The target, a fascin domain-containing protein from Morganellaceae: MELLSGTIALQADNGLFLSRIDRGGGGIDFIEANKSTVDIYSKYYLTKINSNKIALRANNGLYLSRFSLVCGDYIVAVRSSVDIYSVFTVEYIDNNMIALCADNGKYLSRINSGGIFSYIKPDRDDVDIHCQFKVIKL

The starting design, a 93-residue minibinder: QETAYEKRMKRLKKLYKAVVKRLRKAVKDSKFELQELNPGLLVVRPKGAKPFNPEDPDDGYDADDPKRVKIMAINDDITEADVEAVIKKIKKQ

The two are predicted to dock like this:
């Protein structure tokens, strides 16, 4: 079974799963590495764009996308269709570990805020441990 | 027995209300208007501009365009300097 197909979860370097944070407004939901187990907020429906590009749809039907805010760029669940902000280039680290590069040429990275409130931001030029996500086929 | 996450959400909600109050005052009688997007997203845009719709990027409203709008999330990263910079832009016009 192909690893990057169907429904997946992504586990960050802190052992927690990337999850959509539902703030009750239903518009721009940040992605944080904050769940110890996979639930509906940490499941992503994968669309393969080509051999090395994917999009990820959260359980609210919106795509994970780079979004530019006053305090920087974030990955948020916001786009109802795939566009350049929601397409990520996949780099394989090993059999089940990937890095994801956003449209700005930066890698998605867990931003360490003490391990509890870890936003995912497209802010790294190089792949370091915070940019490496274990893919869990669901 | 409030969790750390619940304490965080309460703090961010308080911060949102405080920033909204300041921005409402700043846009009054300015060339800008404030769009308040629950939960904690604030858009400062020129009066008469289309309301920001985060789900419709093809509406000609580009979140990355530094000349048109400021999109502010009230999250753990926002600083007083960030808020003041937006207020200064509103008052500069």
């Amino acid at each position: 079974m192909e690893l990057l197909s169907g429904t997946i979860a992504l586990q960050a370097d802190n052992g927690l799963f990337l999850s959509r944070i539902d703030r009750g407004g239903g518009g721009i939901d940040f992605i944080e590495a904050n769940k110890s187990t996979v639930d509906i907020y940490s499941k992503y429906y994968l669309t393969k764009i080509n051999s090395n590009k994917i999009a990820l749809r959260a359980n609210n039907g919106l795509y994970l996308s780079r979004f530019s805010l006053v305090c920087g760029d974030y990955i948020v669940a916001v786009r109802s269709s795939v566009d350049i902000y929601s397409v990520f280039t996949v780099e394989y680290i090993d059999n089940n570990m990937i890095a994801l590069c956003a449209d700005n040429g930066k890698y998605l990275s867990r931003i360490n805020s003490g391990g509890i409130f870890s936003y995912i931001k497209p802010d790294r030029d190089d792949v370091d441990i915070h940019c490496q996500f274990k893919v869990i086929k669901l | 027995q409030e969790t750390a996450y619940e304490k965080r959400m309460k703090r961010l909600k308080k911060l949102y209300k405080a920033v909204v109050k300041r921005l409402r005052k700043a846009v009054k009688d300015s060339k800008f208007e404030l769009q308040e997007l629950n939960p904690g997203l604030l858009v400062v845009r020129p009066k008469g501009a289309k309301p920001f719709n985060p789900e419709d990027p093809d509406d000609g409203y580009d979140a990355d365009d530094p000349k048109r709008v400021k999109i502010m999330a009230i999250n753990d990263d926002i600083t007083e300097a960030d808020v003041e910079a937006v207020i200064k832009k509103i008052k500069k016009q």

The site on the target combines nonpolar residues (I28, F30, F67, L69, V70) with an aromatic patch (Y74, F117, Y119) and charged side chains such as R23, E32 and K121. The binder's third strand hydrogen-bonds to the backbone of target V70, while the following loop and the first helix meet the aromatic patch.

All structures and outcomes here are computed, and none has been measured. Each trial alters the template, meaning the best design so far, and changes always refer to binder residues.

Trial 1 is F52L/P57D/A73Y. With these in place, predicted binding is far weaker than for the template. Beforehand, binder F52 rests on target F67, A73 on target F30, and P57 grazes target R79. The variant cannot be placed reliably on the target, and this trial alone cannot say which change is responsible.

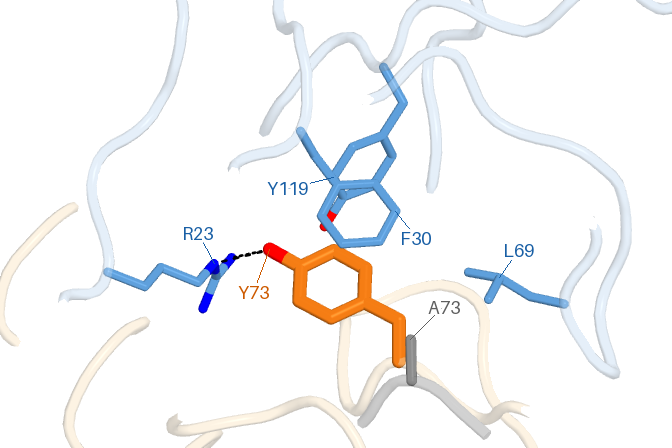
A73Y, with the old side chain in gray, the new one in orange, and target R23, F30, L69 and Y119 in blue. Here and below, any dashes link polar atoms that lie close in one sampled model; the discussion ignores those that don't recur across predictions.

In trial 2, L41A is set against the template, and its predicted binding is inferior. This second-strand position still touches target I28, and the binder even adds contacts with target L69 and F30 elsewhere. Alanine probably covers I28 less fully than leucine does.

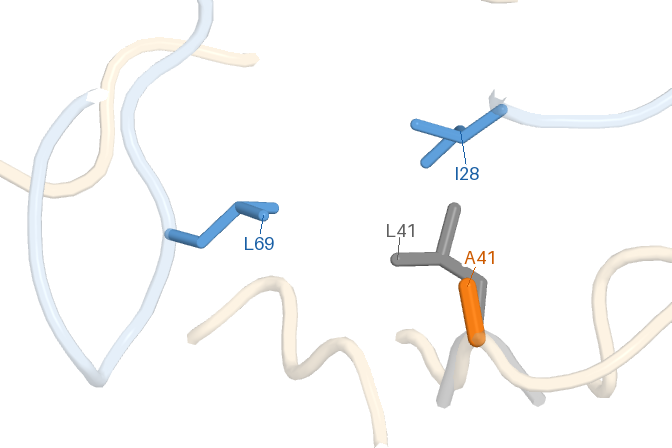
L41A beside target I28 and L69.

Trial 3 takes F52L alone. Put simply, it is predicted to make the binder stick far less tightly. The loop phenylalanine lies against target F67, and with leucine no dependable binding arrangement emerges, suggesting that the flat aromatic ring matters. This change would be enough to account for trial 1, though that does not clear the other two.

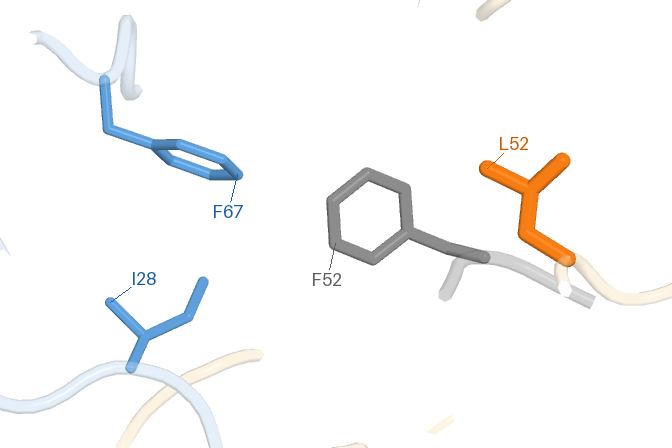
F52L laid onto the template's pose, near target I28 and F67.

The prediction for trial 4, D76V, is a large setback. Binder D76, in the loop after the third strand, sits against target Y119 and hydrogen-bonds to it through both backbone and side chain. Valine leaves the pose uncertain, perhaps because a branched, nonpolar side chain suits neither the loop's shape nor its polar contacts.

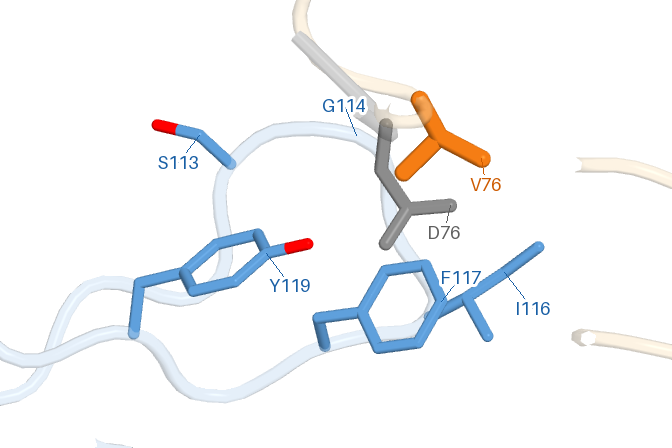
D76V among target I116, F117 and Y119.

With R8Q/E55D/D62E in place for trial 5, computed binding is about the same as the template's. On the first helix, Q8 keeps target F117 and adds I116, but lacks arginine's salt bridge to target E32 and hydrogen bond to Y119. Binder D55 and E62 only brush the surface. Elsewhere, binder D76 trades its side-chain bond to target Y119 for bonds to the backbone of I116 and F117, and binder D77 pairs with target K121. Gains may offset losses, and the template stays.

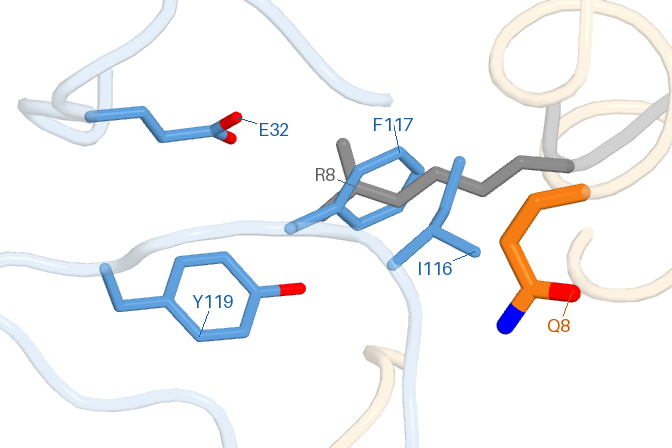
R8Q with target E32, I116, F117 and Y119.

Trial 6 sets Y5I/E55S/P57L against the template, and modelled binding comes out inferior. The original residues merely skim target I21, V78, R79 and S80, and the variant has no trustworthy pose. Losing a rigid proline from the second helix could matter, but the changes are not separated.

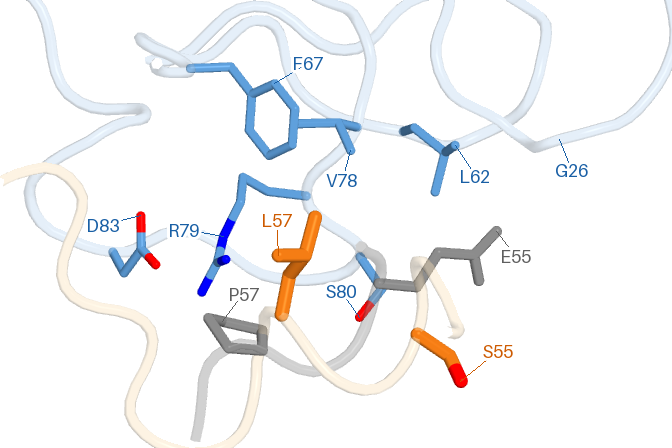
P57L and E55S near target V78, R79, S80 and D83.

In trial 7, L41E is expected to loosen the binder's grip greatly. Leucine's contact with target I28 gives way to an unresolved placement. Together with L41A, this suggests a need for nonpolar bulk, with a charge beside I28 costing more than a smaller side chain.

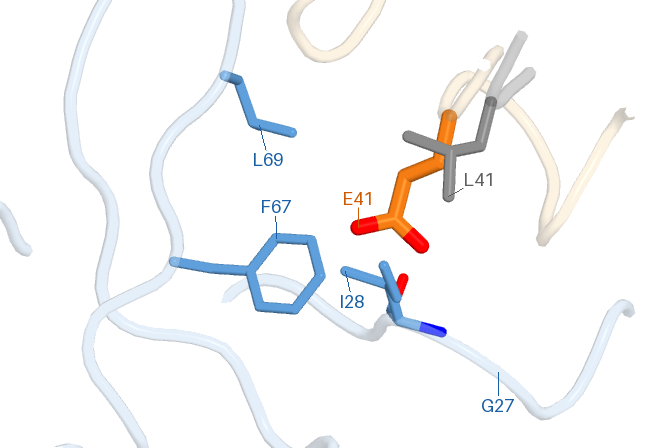
L41E laid onto the template's pose, near target I28, F67 and L69.

Summary for trial 8, I74K: a predicted setback. Binder I74, on the third strand, bonds to target R23 through its backbone, while the lysine variant has no clear pose. Repulsion from R23 or poorer packing within the binder is possible, but the contacts don't decide it.

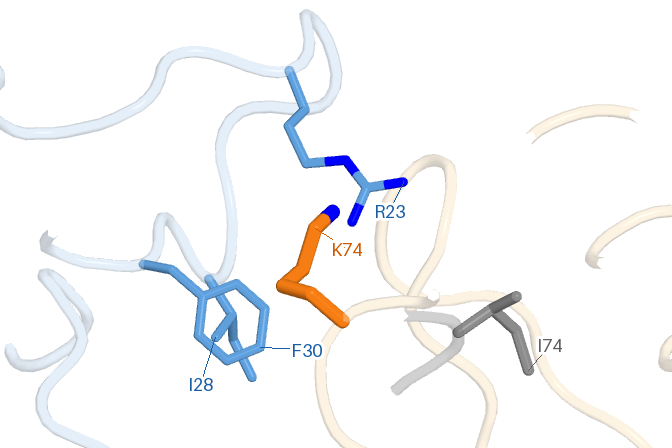
I74K laid onto the template's pose, with target R23, I28 and F30.

With L12I in place for trial 9, predicted binding is weaker than for the template. Binder L12 hardly reaches target R23, yet the variant's placement is uncertain. Isoleucine branches close to the backbone and may sit less comfortably in the first helix.

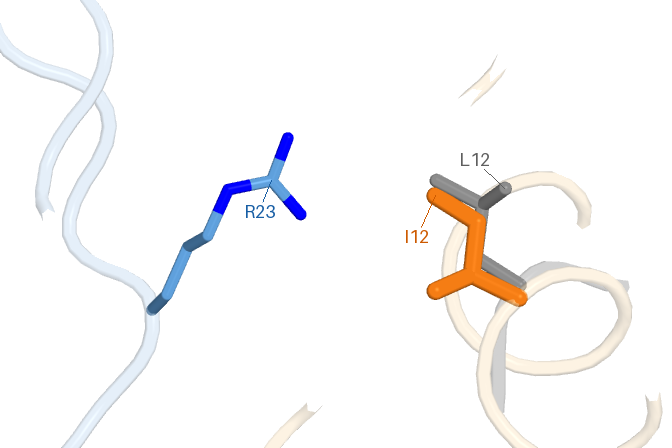
L12I beside target R23.

In trial 10, D62N is set against the template, and its predicted binding is superior. Neither side chain holds a steady target contact from this spot in the second helix. In the preceding loop, however, the backbones of binder P54 and E55 gain hydrogen bonds to target R79 and S80, respectively. Binder N75 also meets target F30, while D77 leaves target C71. Removing a negative charge from an acidic stretch may help the loop settle. D62N joins the template.

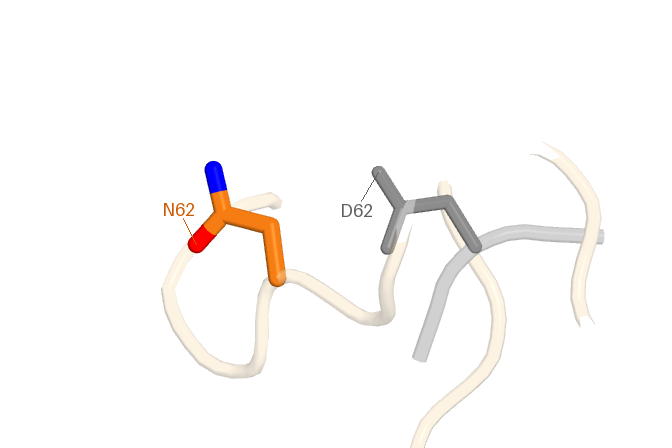
D62N, with the old binder laid onto the new pose and no target residue close enough to draw.

Trial 11 is G40N. Put simply, it is predicted to make the binder stick far more tightly. The second-strand glycine only grazes target R23, whereas asparagine's amide hydrogen-bonds to the backbone of target I28. Binder N38 adds a backbone bond to target G27, and M9 settles against target R23. Anchoring this target loop appears to outweigh two losses: binder I71's contact with target F67 and binder I74's bond to R23. G40N is carried forward.

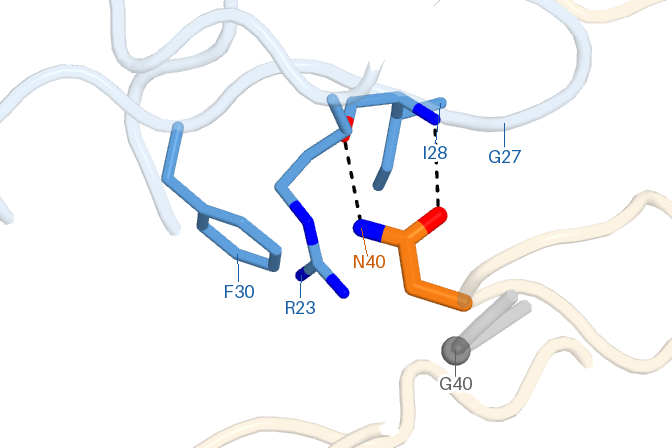
G40N with target R23, G27, I28 and F30.

Summary for trial 12, Y61K/D77E/A85K: a predicted improvement. In its loop, E77 keeps aspartate's hydrogen bond to target Y74 and contact with Y119, adding packing against Y74 and F117 and a salt bridge to K121. Binder D82 also reaches target C71. K85 has no steady contact, K61 gives up tyrosine's bond to target S68 and most of its contact with target Y85, and binder A63 and D64 lose contacts too. Glutamate's longer reach is a plausible contributor, but it is not tested alone. All three changes enter the template.

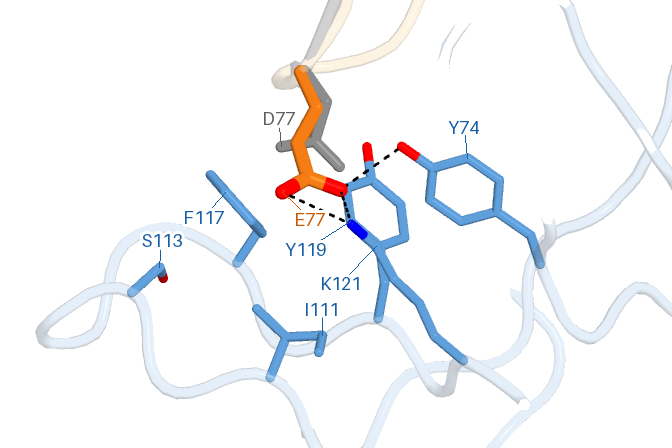
D77E among target Y74, F117, Y119 and K121.

With P39S in place for trial 13, modelled binding is weaker than for the template. The loop proline presses against target R23, which serine only brushes. Binder L12 and I74 pick up contacts with R23, but the bond from binder N38 to target G27 goes, as does packing on target C71. Proline's stiffness probably helps position the loop.

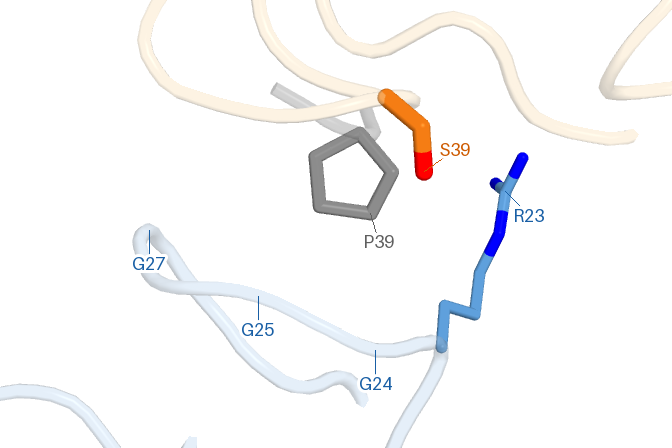
P39S beside target R23, G24, G25 and G27.

Trial 14 compares R11E with the template, and predicted binding is far inferior. Binder R11, on the first helix, scarcely touches target I116, and glutamate finds no steady partner. Backbone bonds to target G27 and S80 disappear elsewhere. The charge reversal may act indirectly, since the local contacts don't explain so large a loss.

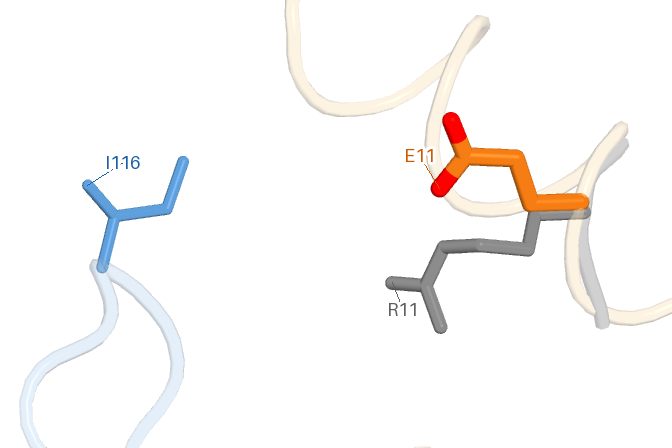
R11E near target I116.

In trial 15, P54V/G60L/I71A is expected to make the binder hold on far less tightly. Binder P54 nestles against target I28, F67 and V78, but the pose shifts, leaving V54 skimming target G26 and G27 while L60 meets I28. Binder A71 keeps the backbone bond to target V70 but loses isoleucine's contact with L69. Binder N40's bond to target I28 and F52's contact with target F67 also go. No single change can be blamed.

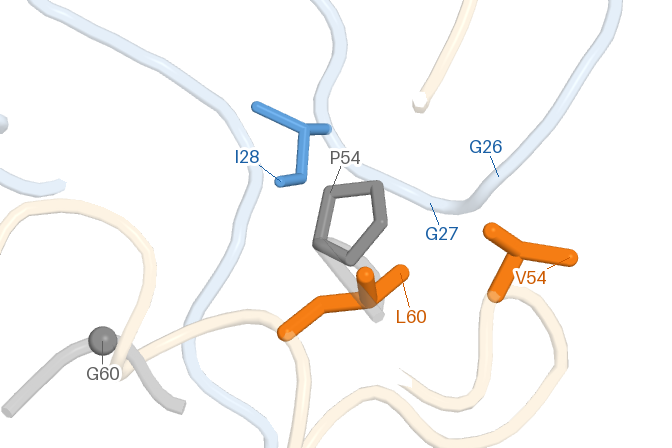
P54V and G60L near target G26, G27 and I28, with the old binder laid onto the new pose.

The prediction for trial 16, L41I/P54V/A63M, is a large setback. I41 retains target I28, and M63 extends alanine's slight contact with target S68 into packing on F67, S68 and Y85. V54 keeps target I28 and V78 but loses F67 and the bond to R79, while binder E55 loses its backbone pairing with target S80. Proline may shape this loop, although P54V is never isolated.

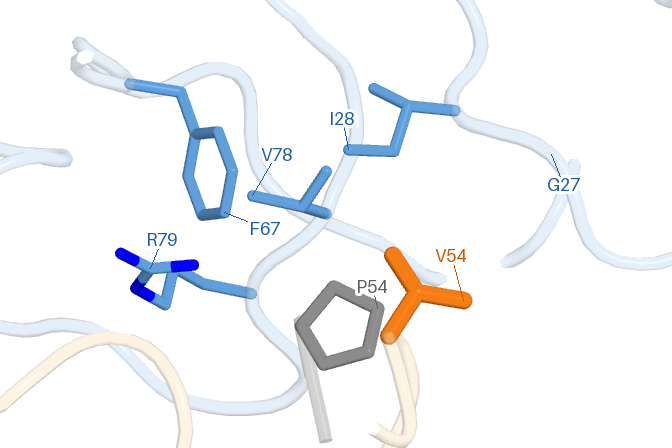
P54V with target I28, F67, V78 and R79.

With D76Y in place for trial 17, computed binding is far weaker than for the template. Aspartate lies against target F117 and Y119 and bonds to the latter, whereas tyrosine yields no reliable pose. As with valine, the result suggests that this position needs a compact polar residue, despite its aromatic neighbours.

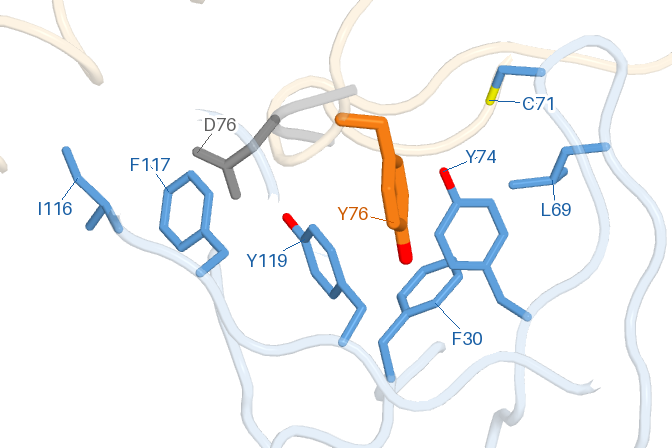
D76Y near target F30, Y74, F117 and Y119.

In trial 18, M9N is set against the template, and its predicted binding is inferior. From the first helix, methionine leans on target R23. Asparagine, probably too short and polar for that job, makes no lasting contact, and binder I78 also loses target C71.

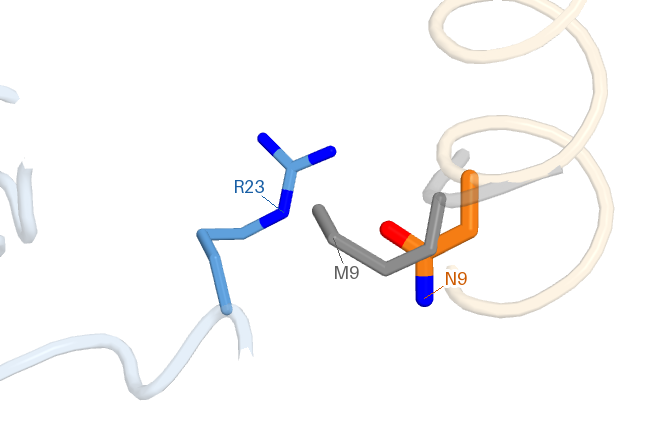
M9N beside target R23.

The best design is the template from trial 12, carrying G40N/Y61K/D62N/D77E/A85K. It is predicted to bind far better than the start, with a confidently modelled interface.

Its sequence: QETAYEKRMKRLKKLYKAVVKRLRKAVKDSKFELQELNPNLLVVRPKGAKPFNPEDPDDGKNADDPKRVKIMAINDEITEADVEKVIKKIKKQ

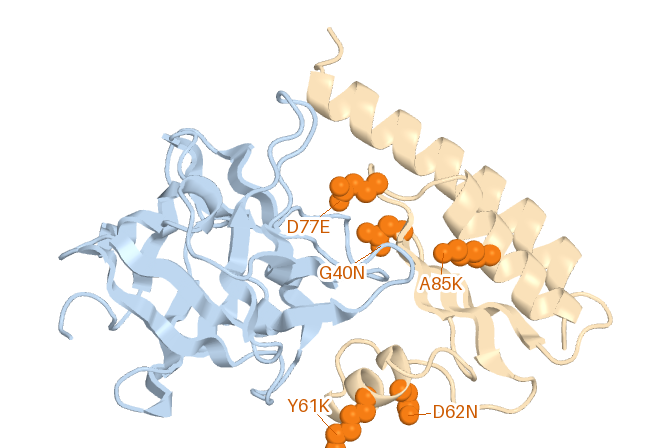
The final complex, with the target in pale blue, the binder in pale orange, and side chains that differ from the start as orange spheres.

What does this target want from a binder? On its nonpolar surface, the predictions favor an aromatic ring at binder position 52 against target F67 and a leucine-sized hydrophobic residue at 41 against target I28, alongside a third strand that pairs with target V70. Around the target's R23 to I28 loop, they favor asparagine at binder position 40 to bond with the backbone, proline at 39 and methionine at 9.

At the aromatic patch, they favor aspartate at binder position 76. Glutamate at 77, reaching target K121, looks useful, as does proline at 54 near target V78 and R79, though both rest on combined changes. Residues with little direct contact count too: the predictions prefer asparagine to aspartate at binder position 62, arginine to glutamate at 11, and leucine to isoleucine at 12. They argue against alanine or glutamate at 41, leucine at 52, lysine at 74, and valine or tyrosine at 76.